# Substitutions in a nanobody against a bacterial helix-turn-helix regulator

The nanobody in this study covers a mostly helical surface on a bacterial helix-turn-helix transcriptional regulator. One helix presents a valine between two glutamates and leads into a short loop. A second helical stretch adds glutamine and isoleucine side chains.

Target sequence: MEKMNKEIREYDKDVQFEIGQRIQKMRLKNNMKSIELAVELGITKNQMSRIENGRANCTIPQLFIMSQIFDCSSDYLMFGRKDKQENTLSLAQREAILKLLERCI

Starting nanobody (VHH): EVQLVESGGGLVKPGGSLRLSCAASGFTFSSNRNFWFRQAPGKEREFVSAILTDEKTYYADSVKGRFTISRDNAKNSLYLQMNSLRAEDTAVYYCVTSIFRSGRFRRYWGQGTLVTVSS

Folding the sequences together gives this model.
Amino acid sequence: MEKMNKEIREYDKDVQFEIGQRIQKMRLKNNMKSIELAVELGITKNQMSRIENGRANCTIPQLFIMSQIFDCSSDYLMFGRKDKQENTLSLAQREAILKLLERCI
Amino acid sequence: EVQLVESGGGLVKPGGSLRLSCAASGFTFSSNRNFWFRQAPGKEREFVSAILTDEKTYYADSVKGRFTISRDNAKNSLYLQMNSLRAEDTAVYYCVTSIFRSGRFRRYWGQGTLVTVSS
């Protein structure tokens, strides 16, 4: 019998570190020092360092704020998935494409 | 339209004091994150101080104990009291506000006010 395996990555120290590194990368890309981001999040510089170096988790409210500051998807910060904002079509364009595709059936 | 206008800069001797002011239009300081930054000639901009919506304050180590940030919500004004000024405090000082607008945080910067600390 075929087994359908779901591969769920466990949340471990490596995941925590990778999230922290993406946060640090986006902070540096936005020309922010660690104290500047810490202030935006309402935390200490020491706690910011712990988050970026994988020794503490950020909270959901902090993730919410950071995604807006960095202008990136929370999926990128959490999972490293690329931001999908680039190829957003207008509603009219989407409707036109869908109508064309329907006629090819 | 969001505008930030700094004032109060000038020439002062070491050990002196200055009070910087920032007037805002198009938003309220009390609903946003407010900052003072500075940039000395030939250097990168530097965080100086911040005050949050709950009035919690933050300071760079280099100014802690000498500078005080404050906000007057009735006047919609942000202040930086600078005491015990040193030559290394010489910089253009910027009023900065982080504002949520249209689903995004954006920082708005004033034009800056020059502080020169010199004998």
């Amino acid at each position: 019998m075929e087994k359908m395996n779901k591969e769920i990555r466990e949340y471990d120290k490596d995941v925590q570190f990778e999230i922290g590194q993406r946060i640090q990368k986006m902070r540096l890309k936005n020309n922010m020092k660690s104290i500047e981001l810490a202030v935006e999040l309402g935390i200490t510089k020491n706690q910011m360092s712990r988050i970026e170096n994988g020794r503490a988790n950020c909270t959901i409210p902090q993730l919410f704020i950071m995604s807006q500051i960095f202008d990136c998807s929370s999926d990128y910060l959490m999972f490293g998935r690329k931001d999908k904002q680039e190829n957003t079509l207008s509603l009219a364009q989407r409707e036109a494409i869908l109508k064309l595709l329907e006629r090819c059936i | 339209e969001v505008q930030l206008v700094e004032s109060g800069g000038g020439l002062v001797k070491p050990g002196g004091s200055l009070r910087l002011s920032c007037a805002a239009s198009g938003f309220t300081f009390s609903s946003n994150r407010n900052f003072w930054f500075r940039q000395a000639p030939g250097k990168e901009r530097e965080f100086v101080s911040a005050i949050l919506t709950d009035e919690k304050t933050y300071y760079a180590d280099s100014v802690k104990g000498r500078f005080t940030i404050s906000r007057d919500n009735a006047k919609n004004s942000l202040y930086l009291q600078m005491n015990s000024l040193r030559a290394e405090d010489t910089a253009v000082y910027y009023c900065v506000t982080s504002i949520f607008r249209s689903g995004r945080f954006r920082r708005y910067w004033g034009q800056g006010t020059l502080v020169t600390v010199s004998s």

Nothing here has been measured; every structure and outcome is a prediction. Residues are numbered sequentially along each chain, without an antibody numbering scheme.

At the start, binder residues Phe35, Phe47, Ala50, Leu52 and Tyr58 surround target Val39, while the binder's Arg33, Ser98 and Arg107 make polar contacts with target Glu40. From CDR3, the third binding loop, Phe100 and Phe105 reach target Gln68.

## Step 1: Leu52Ile

According to the prediction, the Leu52Ile variant binds better than the starting design. Both side chains rest against target Val39 from CDR2, but isoleucine branches closer to the backbone. Binder Lys56 gains packing and a hydrogen bond to the backbone of target Gly42, and binder Phe105 now meets target Glu40, although binder Phe47 leaves target Glu36. The new shape may seat CDR2 better against the target's loop. This variant becomes the running best.

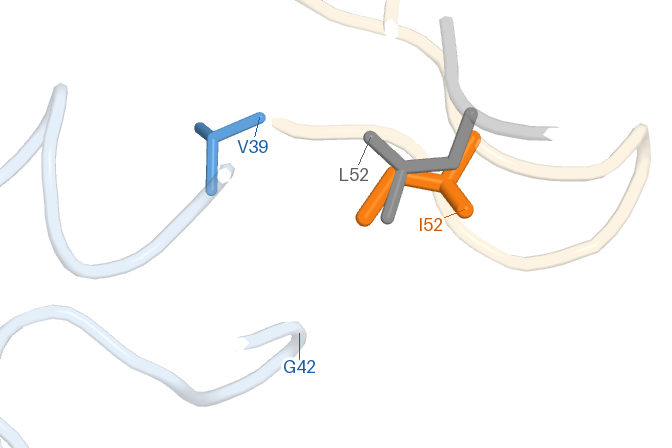
Leu52Ile, with the old side chain in gray, the new one in orange, and target Val39 and Gly42 in blue. The close-ups each come from a single predicted structure, whose polar contacts are dashed; the description keeps to bonds found in a majority of the models.

## Step 2: Phe105Tyr and Arg106Lys

The predicted affinity conferred by Phe105Tyr with Arg106Lys exceeds that of the running best. Tyr105 keeps the phenylalanine's contacts with target Glu40 and Ile69, adds one with Gln68, and donates a hydrogen bond to Glu40. Neither residue at binder position 106 holds a lasting contact. A hydroxyl beside a carboxylate is a plausible source of the gain, but the two effects cannot be separated. Both substitutions are kept.

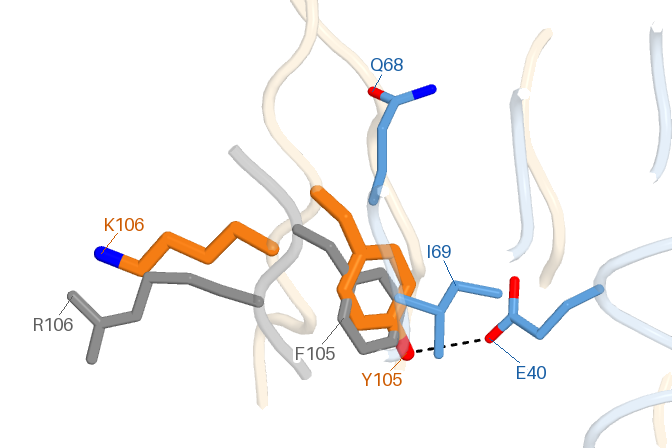
Phe105Tyr and Arg106Lys, with target Glu40, Gln68 and Ile69.

## Step 3: Arg33Phe and Tyr58Phe

With Arg33Phe and Tyr58Phe, the nanobody is expected to be a far looser partner. In the running best, Arg33 in CDR1 hydrogen-bonds to the target backbone at Val39 and Glu40, and Tyr58 in CDR2 does so at Ile43. Phenylalanine side chains cannot make these bonds, which may explain the loss. However, the variant cannot be placed reliably on the target, and neither substitution can be blamed alone. Both are dropped.

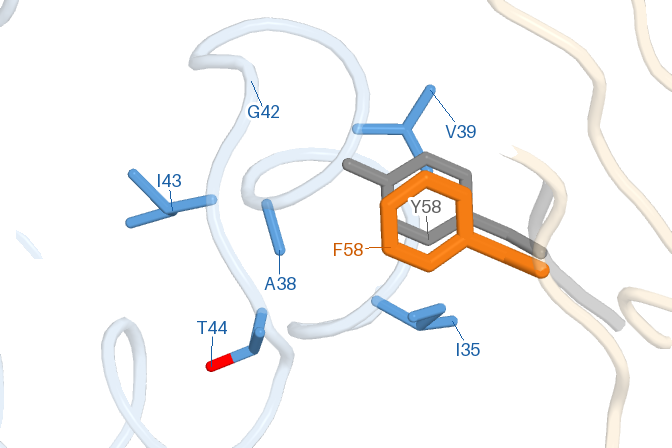
Tyr58Phe, with target Ile35, Ala38, Val39, Gly42, Ile43 and Thr44.

## Step 4: Arg104Gly

Arg104Gly leaves modelled binding about unchanged. This CDR3 arginine hydrogen-bonds to target Gln68 through its own backbone, whereas glycine makes no persistent contact. Neither the bond nor the charge appears essential, and the running best stands.

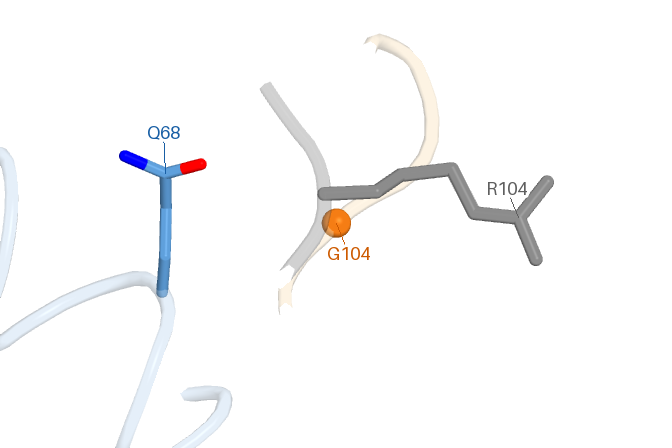
Arg104Gly, with target Gln68.

## Step 5: Asn32Tyr

Asn32Tyr gives a better predicted binder. Neither side chain at this CDR1 position engages the target consistently. Its neighbor Arg33 gains packing against target Val39 and binder Lys56 against target Gly42, while binder Tyr58 loses target Ile35. An indirect effect on loop shape is possible, though the contacts do not establish a cause. Tyr32 is carried forward.

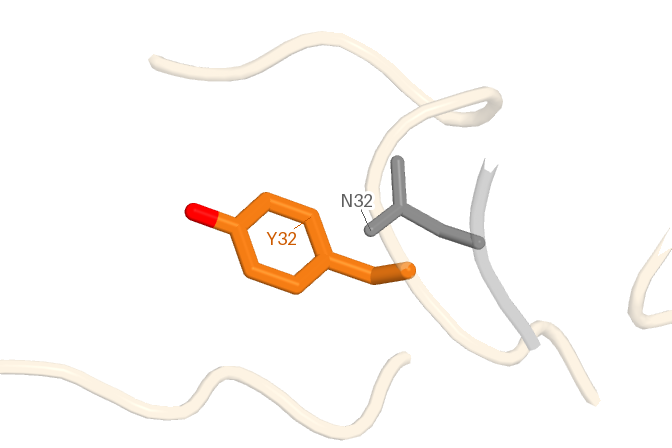
Asn32Tyr, with no target residue close enough to draw.

## Step 6: Glu55Gly

The Glu55Gly variant is predicted to bind much like the running best. This CDR2 position has no regular target partner before or after. Adjacent Lys56 loses its packing against target Gly42, apparently at little cost. Glu55 stays.

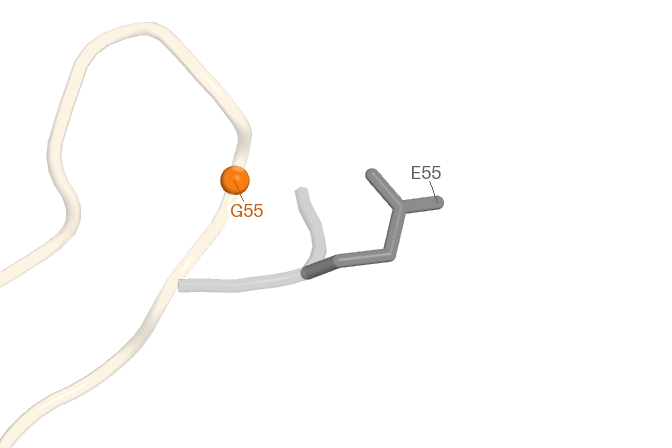
Glu55Gly, with no target residue within drawing range.

## Step 7: Ile52Leu

The computed affinity with Ile52Leu trails far behind that of the running best. Leucine still touches target Val39, but three contacts vanish elsewhere: binder Arg33 with target Val39, binder Lys56 with target Gly42, and binder Phe100 with target Ile65. Arg33 does gain a salt bridge to target Glu40.

Together with step 1, this reversal suggests that side-chain shape at position 52 affects how the wider interface sits, even between two isomers. Ile52 is retained.

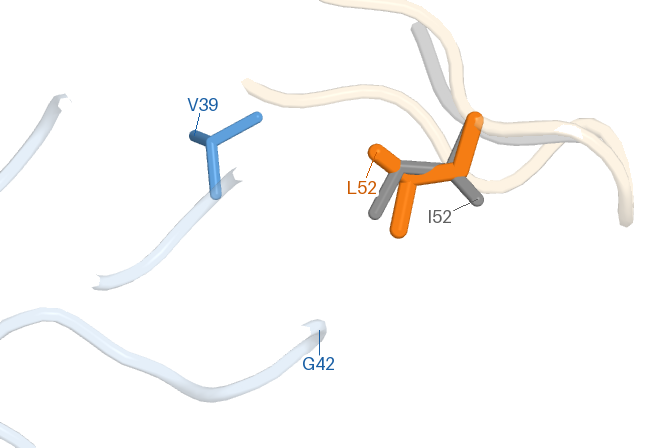
Ile52Leu, with target Val39 and Gly42.

## Step 8: Tyr58Asn and Tyr105Phe

If Tyr58Asn and Tyr105Phe are built in, the target is predicted to find the nanobody a much looser partner. No trustworthy bound arrangement emerges, so only the old contacts offer clues. Asn58 lacks the ring that lies against target Val39 and Ile43, and Phe105 lacks the hydroxyl that bonds to target Glu40. Earlier designs form an interface with Phe105, which casts suspicion on position 58 without isolating it. Both tyrosines stay.

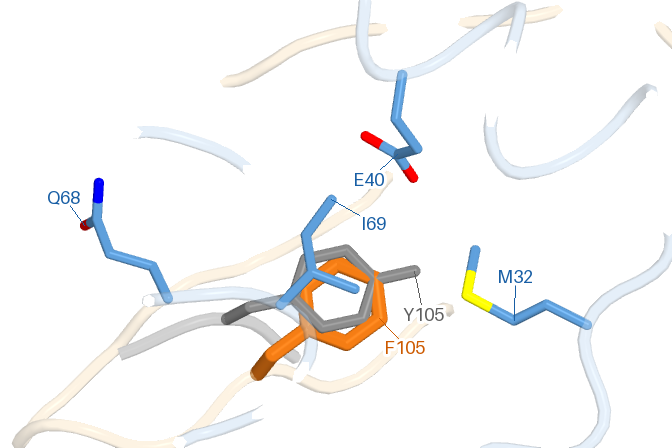
Tyr105Phe, with target Met32, Glu40, Gln68 and Ile69.

## Step 9: Gly103Pro

Gly103Pro has little effect on predicted binding. The glycine only grazes target Gln68, and proline holds no contact. CDR3 seems to accept a more restricted backbone here without benefiting from it, so the running best is unchanged.

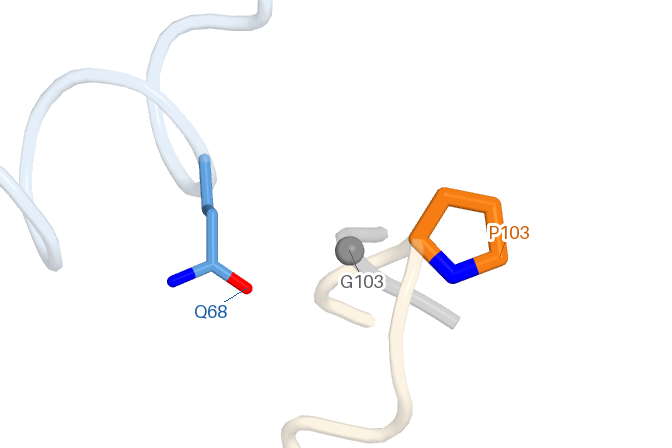
Gly103Pro, with target Gln68.

## Step 10: Ile99Leu and Arg104Gly

Ile99Leu with Arg104Gly: no appreciable change in computed binding. Binder position 99 has no stable target contact with either isomer, and removing Arg104 loses only a glancing touch on target Gln68, in keeping with step 4. Neither substitution is adopted.

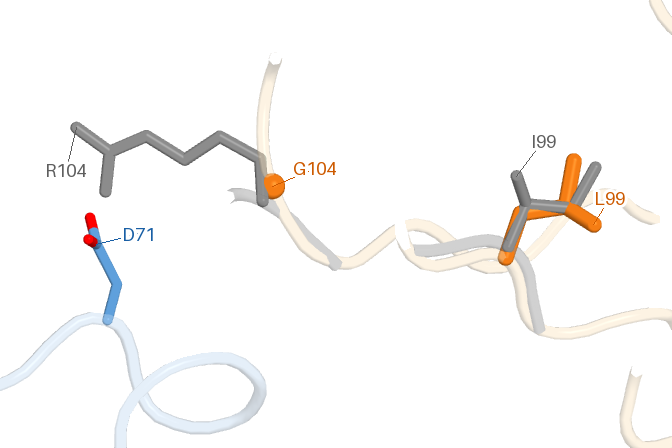
Ile99Leu and Arg104Gly, with target Asp71.

## Step 11: Tyr105Asp

According to the prediction, the Tyr105Asp variant binds far worse than the running best. Tyrosine spans target Glu40, Gln68 and Ile69, whereas the short aspartate scarcely reaches Ile69. Binder Phe100 also trades target Ile65 and Gln68 for Glu40. The likely penalties are lost packing, a lost hydrogen bond and a negative charge brought near the target's glutamate. Tyr105 remains.

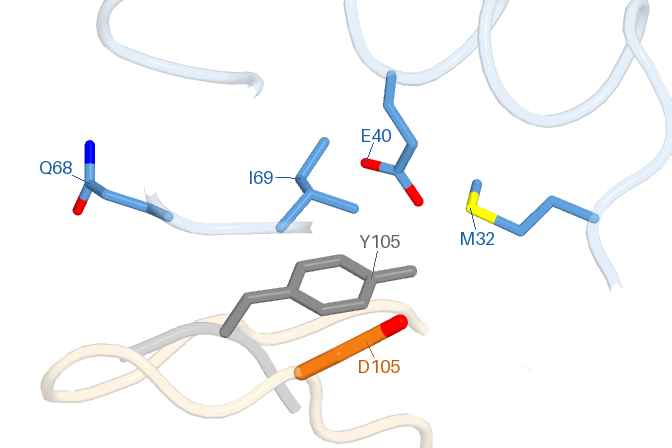
Tyr105Asp, with target Met32, Glu40, Gln68 and Ile69.

## Step 12: Thr53Pro

The modelled affinity with Thr53Pro roughly equals that of the running best. Neither residue at this CDR2 position keeps a target contact. Nearby, binder Ile52 loses target Val39, and binder Lys56 loses both interactions with target Gly42. The contacts do not explain why this costs so little. Thr53 is kept.

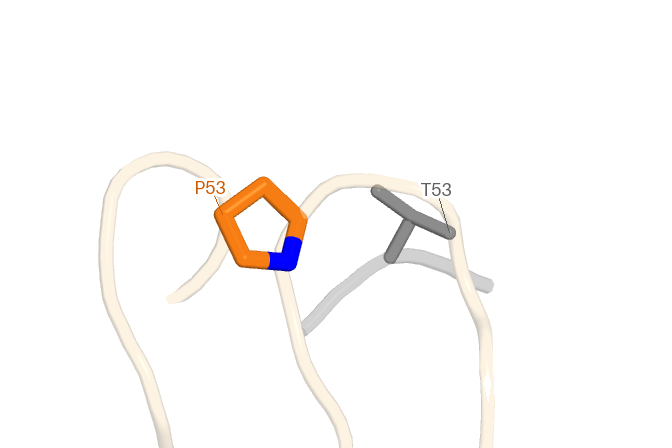
Thr53Pro, with no target residue near enough to show.

## Step 13: Ser31Asp

With Ser31Asp, the nanobody is expected to be about as tight a partner as before. Neither serine nor aspartate at this CDR1 site settles against the target, which probably explains why a negative charge is tolerated here, unlike at position 105. The running best stands.

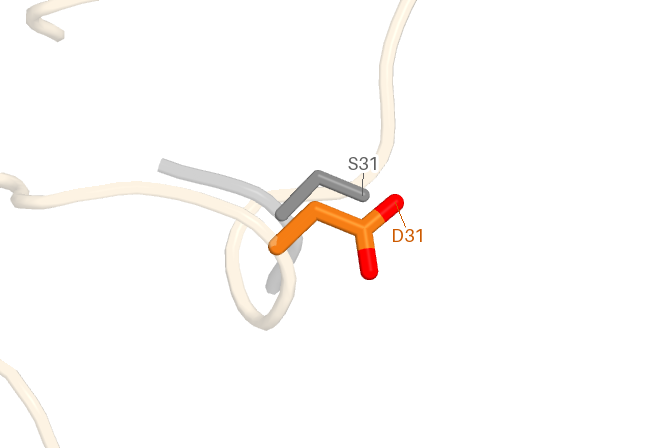
Ser31Asp, with no target residue close enough to appear.

## Step 14: Arg101Pro

Arg101Pro leaves predicted binding essentially unchanged. Neither residue makes a sustained target contact, even though neighboring Phe100 does. Adjacent residues in a binding loop can thus have very different roles. Arg101 stays.

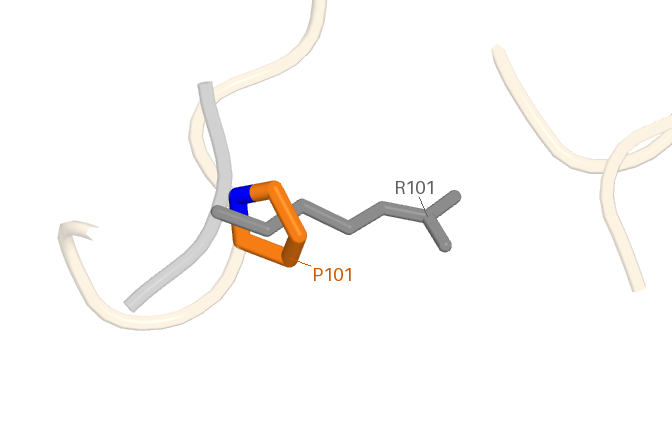
Arg101Pro, with no target residue in drawing range.

## Step 15: Phe35Thr

Phe35Thr yields a worse predicted binder. The CDR1 ring covers target Val39 and Glu40, while the smaller threonine only brushes Val39. Binder Ile52 also loses target Val39, and binder Arg107 loses its salt bridge to target Glu40. The ring probably both fills space and supports the surrounding contacts. Phe35 is retained.

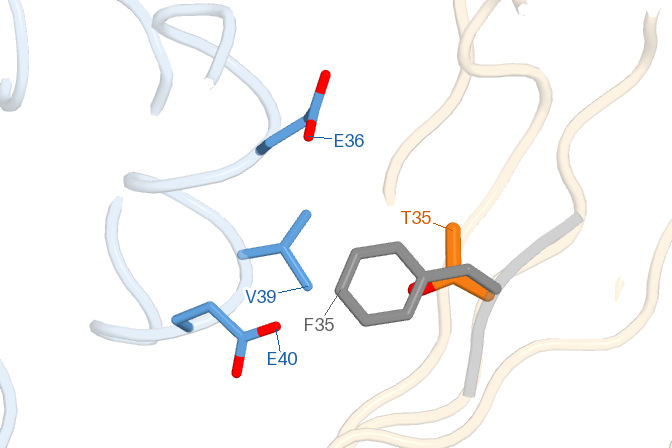
Phe35Thr, with target Glu36, Val39 and Glu40.

## Step 16: Tyr105Met

The Tyr105Met variant is computed to bind about as well as the running best. Methionine gives up the hydrogen bond to target Glu40 but still lies against Ile69, and its backbone bonds to that of target Gln68. Binder Arg104 also gains contact with target Asp71. The tyrosine's hydrogen bond therefore seems replaceable when a sizeable uncharged residue finds other contacts. The running best keeps Tyr105.

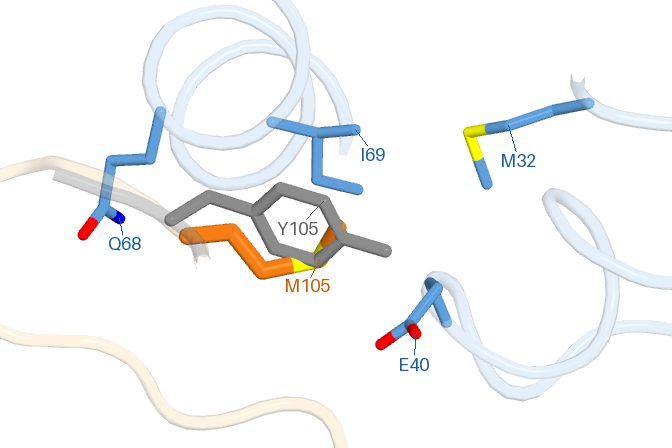
Tyr105Met, with target Met32, Glu40, Gln68 and Ile69.

## Step 17: Phe100Ile and Tyr105Leu

The predicted affinity with Phe100Ile and Tyr105Leu falls below that of the running best. Ile100 keeps target Gln68 and Ile69 but no longer reaches Ile65. Leu105 touches target Met32 and Ile69, giving up Glu40 and Gln68. Two smaller side chains may cover this surface less well than two rings, although their separate shares are unknown. Both substitutions are discarded.

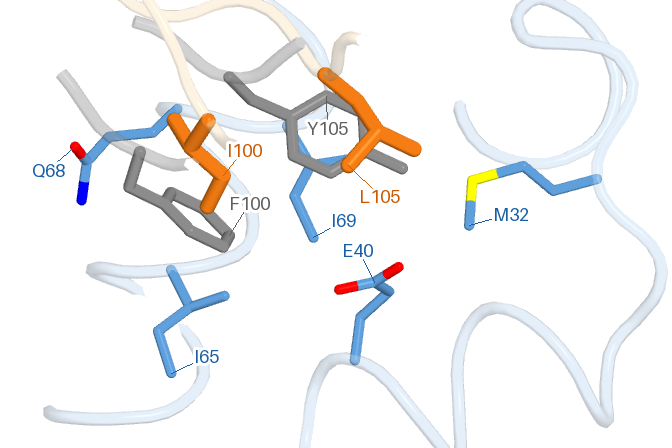
Phe100Ile and Tyr105Leu, with target Met32, Glu40, Ile65, Gln68 and Ile69.

## Step 18: Ser31Asp and Arg101Pro

If Ser31Asp and Arg101Pro are combined, the target is predicted to find an essentially unchanged partner. Neither position holds a target contact before or after, and the pair behaves as each does alone. Neither is carried forward.

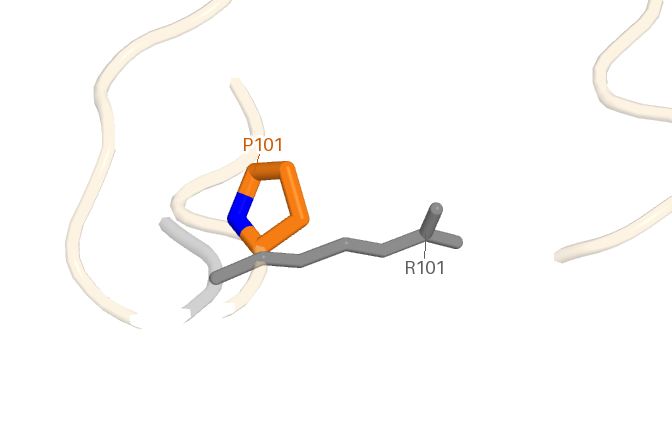
Arg101Pro, with no target residue near enough to draw.

## The final design

The overall best design carries Asn32Tyr, Leu52Ile, Phe105Tyr and Arg106Lys. It is predicted to bind far better than the starting nanobody, with moderate confidence in the modelled interface.

Final sequence: EVQLVESGGGLVKPGGSLRLSCAASGFTFSSYRNFWFRQAPGKEREFVSAIITDEKTYYADSVKGRFTISRDNAKNSLYLQMNSLRAEDTAVYYCVTSIFRSGRYKRYWGQGTLVTVSS

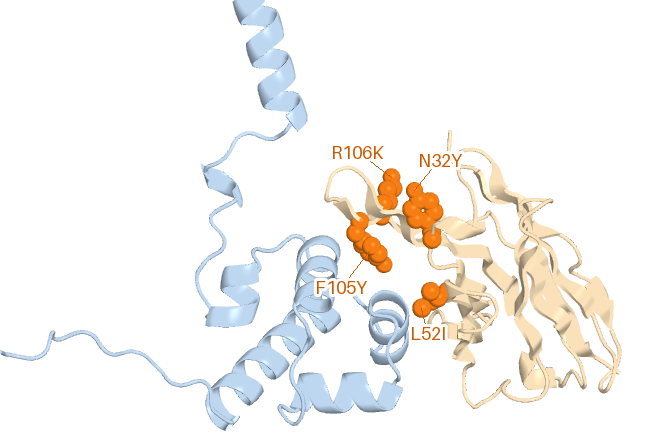
The final complex, with the target in pale blue, the binder in pale orange, and side chains that differ from the start as orange spheres.

## What this target wants from a binder

The predictions favor a hydrophobic cluster around target Val39, with a large ring at binder position 35, isoleucine over leucine at 52, and tyrosine at 58. Binder Arg33, Lys56 and Tyr58 border it with hydrogen bonds to the target backbone, although positions 33 and 58 are only varied alongside other substitutions.

The target's glutamates have polar partners in the final model: binder Ser98 and Tyr105 hydrogen-bond to Glu40, and binder Arg107 forms salt bridges with Glu36 and Glu40. Over target Ile65, Gln68 and Ile69, the predictions favor bulky uncharged residues, with phenylalanine at binder position 100 and tyrosine or methionine at 105. They also favor binder Tyr32, apparently indirectly.

The substitutions tried at binder positions 31, 53, 55, 99, 101, 103 and 104 make little predicted difference. The predictions argue against shrinking Phe35 to threonine, restoring Leu52, placing aspartate at 105, exchanging the rings at 100 and 105 for smaller branched side chains, or removing the polar groups of Arg33 and Tyr58 together.